# Substitutions in a minibinder against a Catenuloplanes sigma factor

Target, a Sigma-70 family RNA polymerase sigma factor from Catenuloplanes (possibly a single domain): MSQSNHAARWDEGERLDDQYDAECNALIEETYARAESVLRLGGDHSDLVREALHEAYLIARRRWVEIRGFEAPLGWVIKTAHHVLRREKSKAGRETVLPEELPGGMVTAADSWEAEQLRRYWLDRLPPRQAQVFALSEQGFSNPEIGRILGLADTSVRFYKHAARRRLQELAEETLGGDPDATR

Starting binder, 63 residues: MKKKKKEEEERKEEEAEAEELKEKLMETSKEFKKTKDPKERKKLKFKYIVLSVLFFFLSPLKP

Here is the predicted structure of the unmutated complex.
Amino acid sequence: MSQSNHAARWDEGERLDDQYDAECNALIEETYARAESVLRLGGDHSDLVREALHEAYLIARRRWVEIRGFEAPLGWVIKTAHHVLRREKSKAGRETVLPEELPGGMVTAADSWEAEQLRRYWLDRLPPRQAQVFALSEQGFSNPEIGRILGLADTSVRFYKHAARRRLQELAEETLGGDPDATR
Amino acid sequence: MKKKKKEEEERKEEEAEAEELKEKLMETSKEFKKTKDPKERKKLKFKYIVLSVLFFFLSPLKP
């Protein structure tokens, strides 16, 4: 029996794992509040949002070798958490209400549920990049910040933001035009 | 500084869009309060909900 490379490889593997954990933990510490804020635009469900975000960060940790090379790992985390959250909301079948301080003051609990269904329906119909840019913009991220998160130039961020707003207006018109305000 | 003007113009357009929606919401609510026909009230309520969702998305700020 002679000396083996197993000890050297084993020791090196442990050292790399510790380094990757530290890098991923730094990402989590720097980004968790922003990611949570973006996700809460979609429904303000503290339990589901945190669970989705936790799962996204767990996936990011397991795939950190791949993800650490991305220009904006936070964008990947948010996108992944959106997938998890959307899947869990579909299973749960429930949602929170819109803010009660709307002009005119007519929203009821049942109307809040219908409003939440429209919100989910319209967001699912935005192209993915438009949806991501729009969500970050609503959380107050600047165009340069959105660009760093998603790996986009500032001009592209402005383009997607404008496109998303236009598409939402079109979706609203389609929703009303398929219902009573025209001829009914 | 000169380069802030593009962002200022963008913000003003977004605020104008949100203000126009706010006016439509108030008009729809006012009409709903006047209307007694159940079918018309249902149509106005649906219109109010759709406009509310759009206003939520297009409004520039939530504190």

The site was largely helical, with a nonpolar surface formed by target L118, W122, L123, F134, L168, A172 and L176 and a basic patch at R158, K161 and R165. Binder helix 2 laid V50, V53, L54 and F57 against the nonpolar surface, while helix 1 offered glutamates to the basic patch. Residues numbered above 63 are the target's, and lower numbers are the binder's unless stated otherwise.

All structures and outcomes here were computed, and none was measured in a laboratory. Each variant was built on and compared with the template, the best design up to that point.

## 1. I49V and L58I

I49V with L58I ranked lower than the template. The binder shifted, and F56 met target V38. In helix 2, V49 kept A115 but lost D111 and E114, while I58 kept its contact and backbone hydrogen bond with R165 but lost Q169. Shortening one side chain and moving the branch point of the other may have loosened the fit.

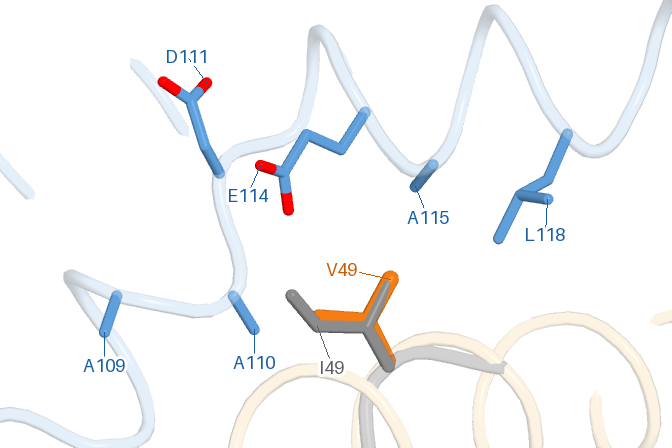
I49V near target D111, E114 and A115, with the old binder laid onto the new pose (old side chain gray, new orange, target residues blue). Here and below, any dashes link polar atoms that lie close in one sampled model; the text goes by what most predictions agree on, which may be fewer bonds.

## 2. K43L and L58A

K43L with L58A was predicted to be severely damaging, and the binder could not be placed reliably. K43 had only grazed R184, whereas L58 had rested against R165 and Q169. Alanine cannot fill a leucine's space, which made L58A the likelier cause, although it was not tested alone.

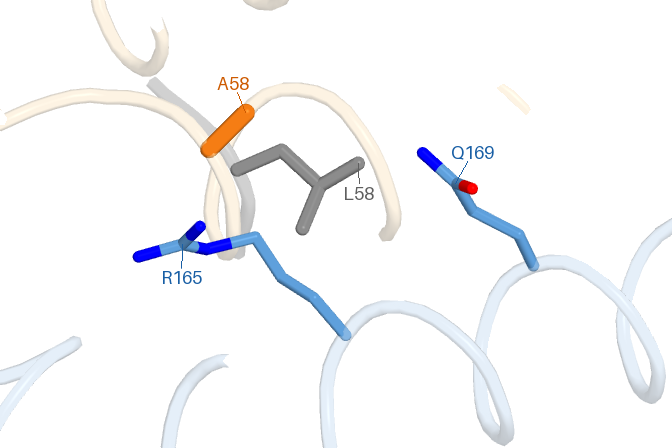
L58A beside target R165 and Q169.

## 3. E14R and F32N

E14R with F32N, both in helix 1, was computed to be unfavorable. R14 still touched R165, but the salt bridge to K161 gave way to a close approach of positive charges. N32 lost the phenylalanine's contact with M106. The binder moved, and E10 switched its salt bridge from K161 to R158. Either repulsion or lost nonpolar contact could account for the decline.

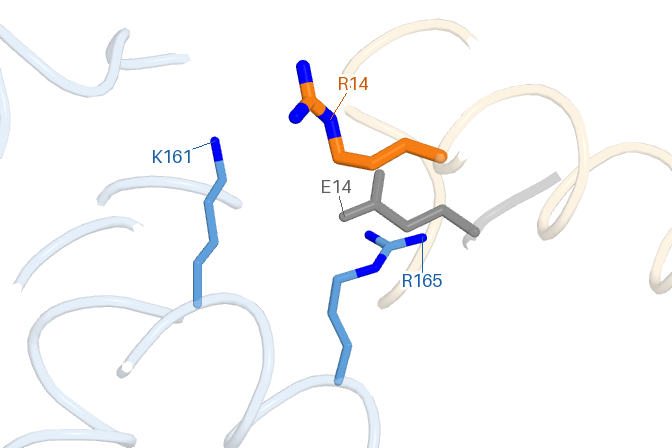
E14R beside target K161 and R165.

## 4. K22F and F57K

K22F with F57K ranked far lower and yielded no dependable binding mode. K22 had made no consistent target contact, but F57 had nestled among R119, W122, L123, F134 and L168. Burying a charge in this mostly nonpolar pocket, next to an arginine, was probably the larger cost.

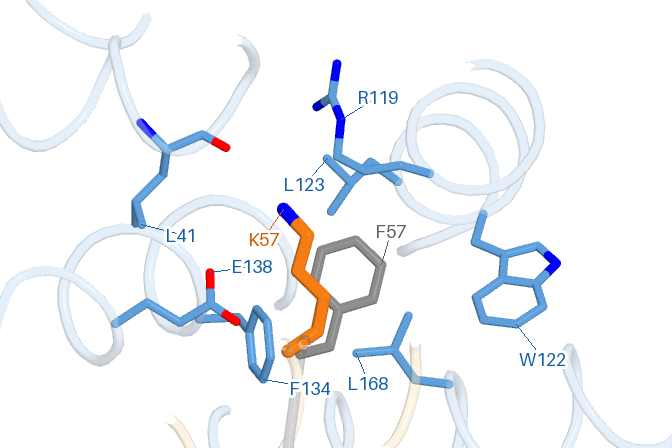
F57K near target R119, W122, L123, F134 and L168, with the variant laid onto the earlier design's pose.

## 5. Y48D and L58N

Y48D with L58N was expected to reduce affinity sharply, and the binder's position became uncertain. Y48 had only brushed the stretch from L102 to V107, while L58 had lain against R165 and Q169. Both replacements were smaller and more polar, so a loss of nonpolar surface was a plausible cause.

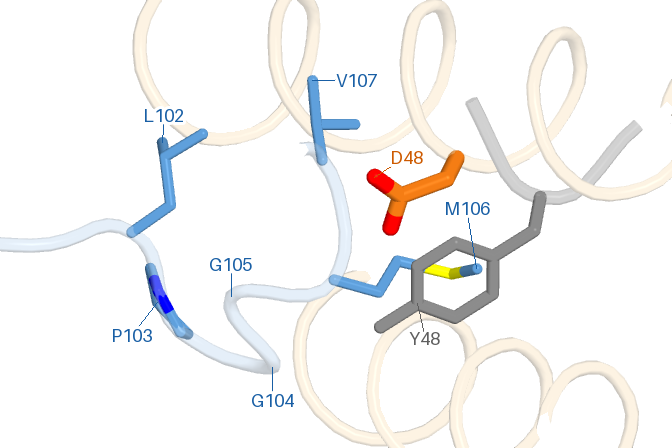
Y48D beside target L102 through V107.

## 6. I49Q and V50M

I49Q with V50M was computed to be highly unfavorable, with no credible placement of the binder. I49 had contacted D111, E114 and A115, and V50 had sat among W122, A172, T175 and L176. Longer, flexible side chains may have fitted poorly where helix 2 lay close to the target.

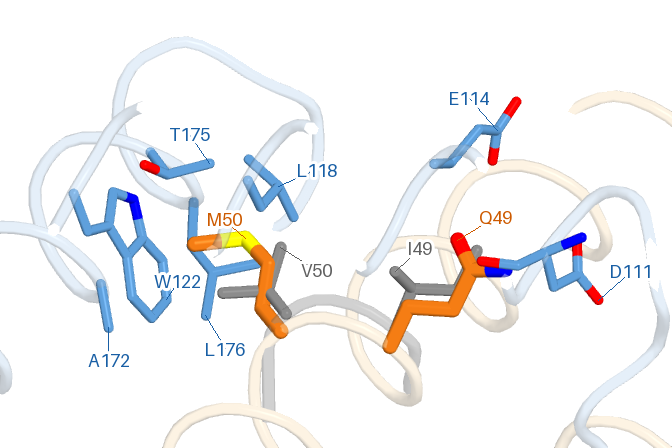
V50M and I49Q near target D111, E114, W122, A172 and L176, with the variant laid onto the earlier design's pose.

## 7. E14N and P60T

E14N with P60T was predicted to be advantageous and became the template. N14 gave up the K161 salt bridge but hydrogen-bonded to R165. P60 had made no lasting contact, whereas T60 reached F134, S137 and E138. As the binder shifted, F56 and L61 also met F134, and E7 formed a salt bridge with R158, although the E10–K161 and L58–Q169 contacts were lost. Removing proline may have let the end of helix 2 settle against F134, but neither substitution was isolated.

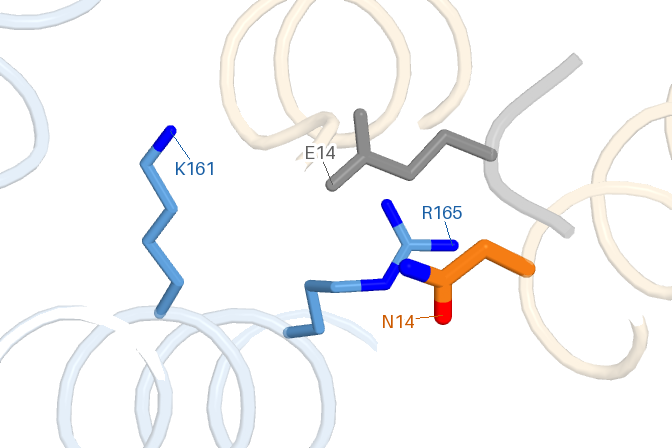
E14N beside target K161 and R165.

## 8. F46I and L58E

F46I with L58E ranked far below the new template. I46 lost T175 and merely skimmed L176. E58 gained a salt bridge with R165 but lost the backbone hydrogen bond to it. In the altered pose, N14 and E17 also lost their R165 contacts, and the E7–R158 salt bridge broke. The new charge pair apparently could not compensate.

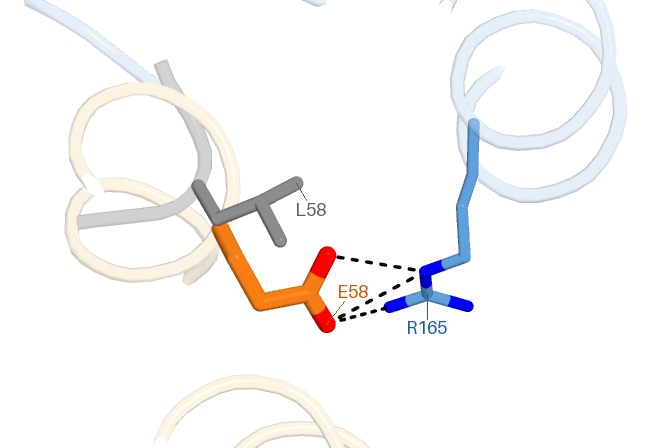
L58E beside target R165, with the old binder laid onto the new pose.

## 9. K62R and P63V

K62R with P63V, in the C-terminal loop, was expected to enhance affinity and was carried forward. R62 retained the backbone hydrogen bond to K161, an interaction that needs no particular side chain. V63 lay against R158, whereas proline had only grazed N143 and K161. E10 gained a salt bridge with R158 and L58 recovered Q169, while N14 lost its hydrogen bond to R165. The pair may have anchored the tail better at the basic patch.

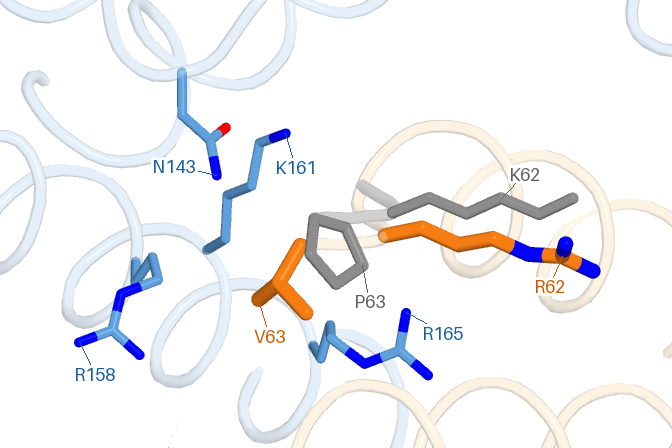
P63V and K62R near target N143, R158, K161 and R165, with the old binder laid onto the new pose.

## 10. E7V and F57L

E7V with F57L was predicted to be tolerated, without a gain, so the template stayed. V7 kept contact with R158 and removed a negative charge near D154. L57 touched the same pocket residues as phenylalanine, although neighboring F56 lost R119 and F134. The pocket appeared to need nonpolar bulk more than an aromatic ring.

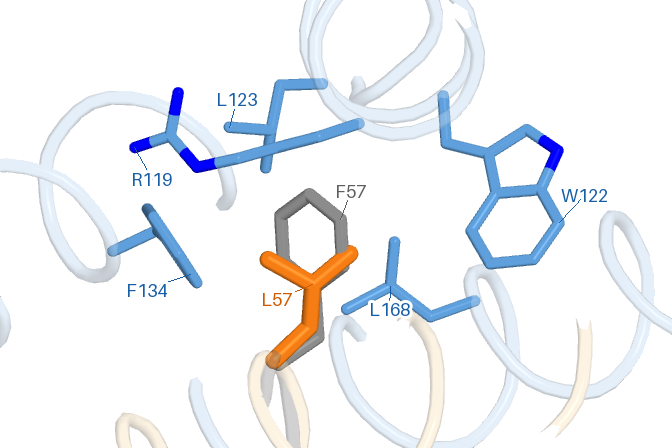
F57L among target R119, W122, L123, F134 and L168.

## 11. K12A and F57L

K12A with F57L ranked level with the template and was not kept. Neither lysine nor alanine at position 12 engaged the target, and L57 again filled the pocket. F56 lost R119 and F134, while F55 and F56 picked up L102 and M26 met P103, possibly offsetting the loss.

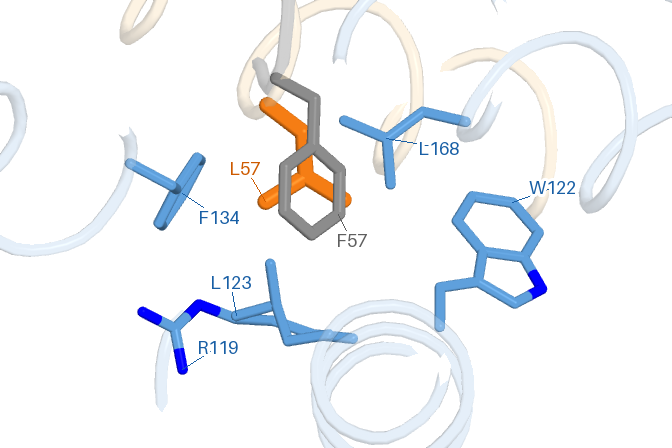
F57L in the pocket of target R119, W122, L123, F134 and L168.

## 12. M1P and E8A

M1P with E8A was computed to be neutral, leaving the template in place. Neither N-terminal position made a persistent target contact before or after substitution, consistent with the unchanged outcome.

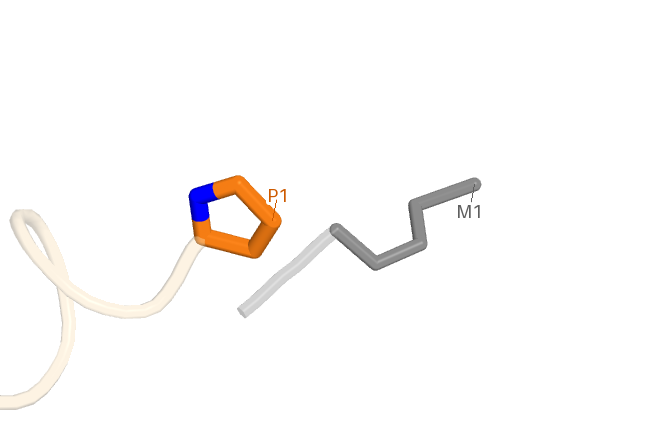
M1P, with no target residue close enough to be drawn.

## 13. I49T and F57L

I49T with F57L was predicted to be tolerated but was not adopted. T49 kept A115 and lost A109 and E114, while L57 held the pocket except for L123. F56 and V63 lost contacts, but N14 regained its hydrogen bond to R165. Position 49 thus accepted a smaller branched residue here. That pointed toward L58I as the liability in variant 1, though the templates differed.

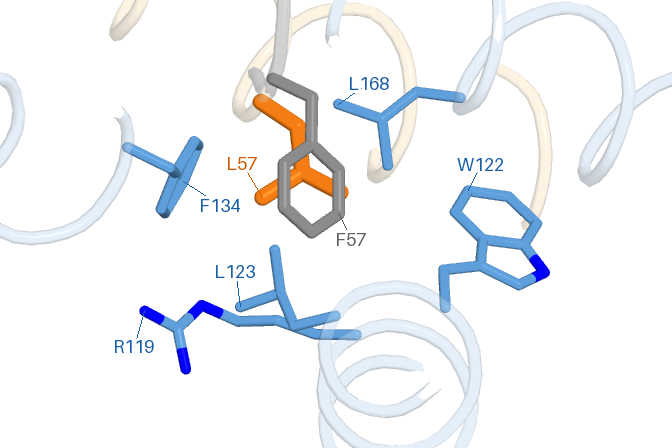
F57L near target R119, W122, L123, F134 and L168.

## 14. K36T and F57L

K36T with F57L ranked about the same as the template, which was retained. Loop position 36 stayed clear of the target, and L57 preserved the pocket contacts. F56 traded R119 and F134 for L102, V63 lost R158, and Y48 hydrogen-bonded to the G105 backbone. These changes seemed to balance.

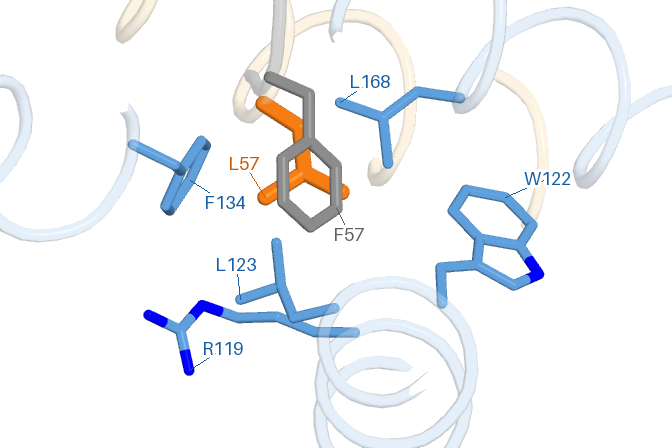
F57L with target R119, W122, L123, F134 and L168.

## 15. L44Q and Y48W

L44Q with Y48W was expected to leave affinity essentially unchanged and was not carried forward. Q44 lost a marginal contact with M106. The larger ring of W48 extended from M106 to T108 and A109, but F32 lost M106 and I49 lost E114. Contact along this edge seemed to be redistributed rather than improved.

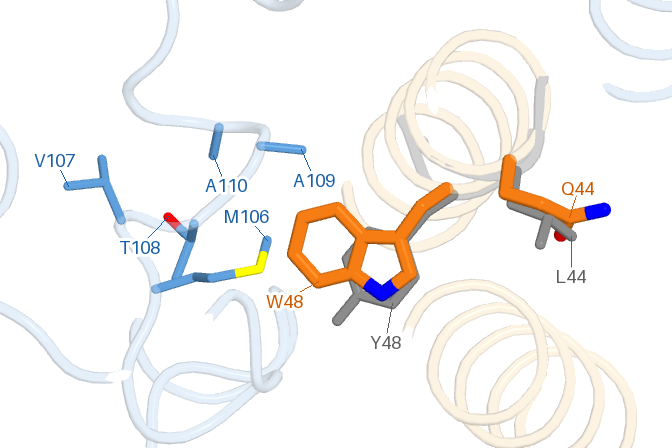
Y48W and L44Q beside target M106 through A110.

## 16. K45N and V50W

K45N with V50W was predicted to be strongly damaging. Position 45 stayed peripheral, near M106. W50 kept valine's contacts with L118, W122, A172, T175 and L176 and added a hydrogen bond to the A172 backbone, so its own contacts did not explain the result. However, F46 lost T175 and L54 lost L168 and Q169, suggesting that the bulky ring pried its neighbors away.

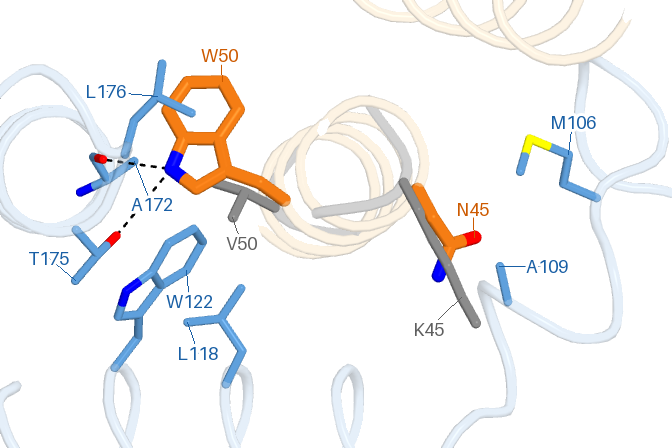
V50W and K45N near target M106, L118, W122, A172 and L176.

## 17. V50W and L58Y

V50W with L58Y ranked much lower, and no trustworthy complex emerged. Large aromatic groups replaced both the valine beside W122 and A172 and the leucine beside R165 and Q169. Crowding at either site could have kept helix 2 from seating.

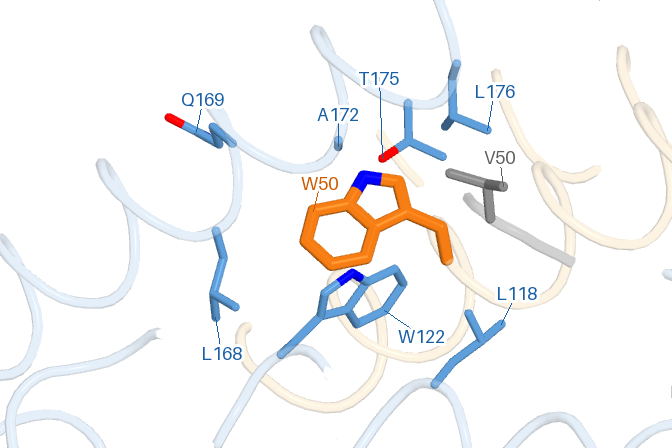
V50W among target L118, W122, A172, T175 and L176.

## Final design and preferences of the site

The best design was variant 9, which carried E14N, P60T, K62R and P63V. It ranked far above the starting binder, and its interface was predicted with confidence.

Final binder: MKKKKKEEEERKENEAEAEELKEKLMETSKEFKKTKDPKERKKLKFKYIVLSVLFFFLSTLRV

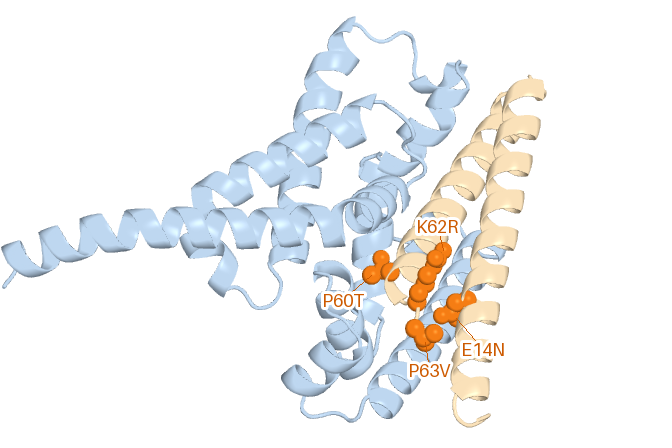
The final complex, with the target pale blue, the binder pale orange and side chains that differ from the start as orange spheres.

The predictions favored a nonpolar face on helix 2, with V50, V53, L54 and F57 surrounding target W122. V53 and L54 were never varied, and paired substitutions made the other preferences inferences. Position 57 accepted phenylalanine or leucine. Position 50 did best with compact valine, and position 58 with leucine against R165 and Q169, since every variant altering either ranked lower. At the edge, position 49 accepted isoleucine or threonine, and position 48 tyrosine or tryptophan.

Beyond this core, the predictions favored a proline-free C-terminal end, with T60 and L61 against F134, the backbone of residue 62 bonded to K161, and V63 against R158. The basic patch was best served by acidic E10 and E17 alongside neutral N14. The changes to avoid, on these predictions, were a positive charge at position 14 or 57, a longer or bulkier side chain at position 50, and replacement of L58, even when that offered a new salt bridge.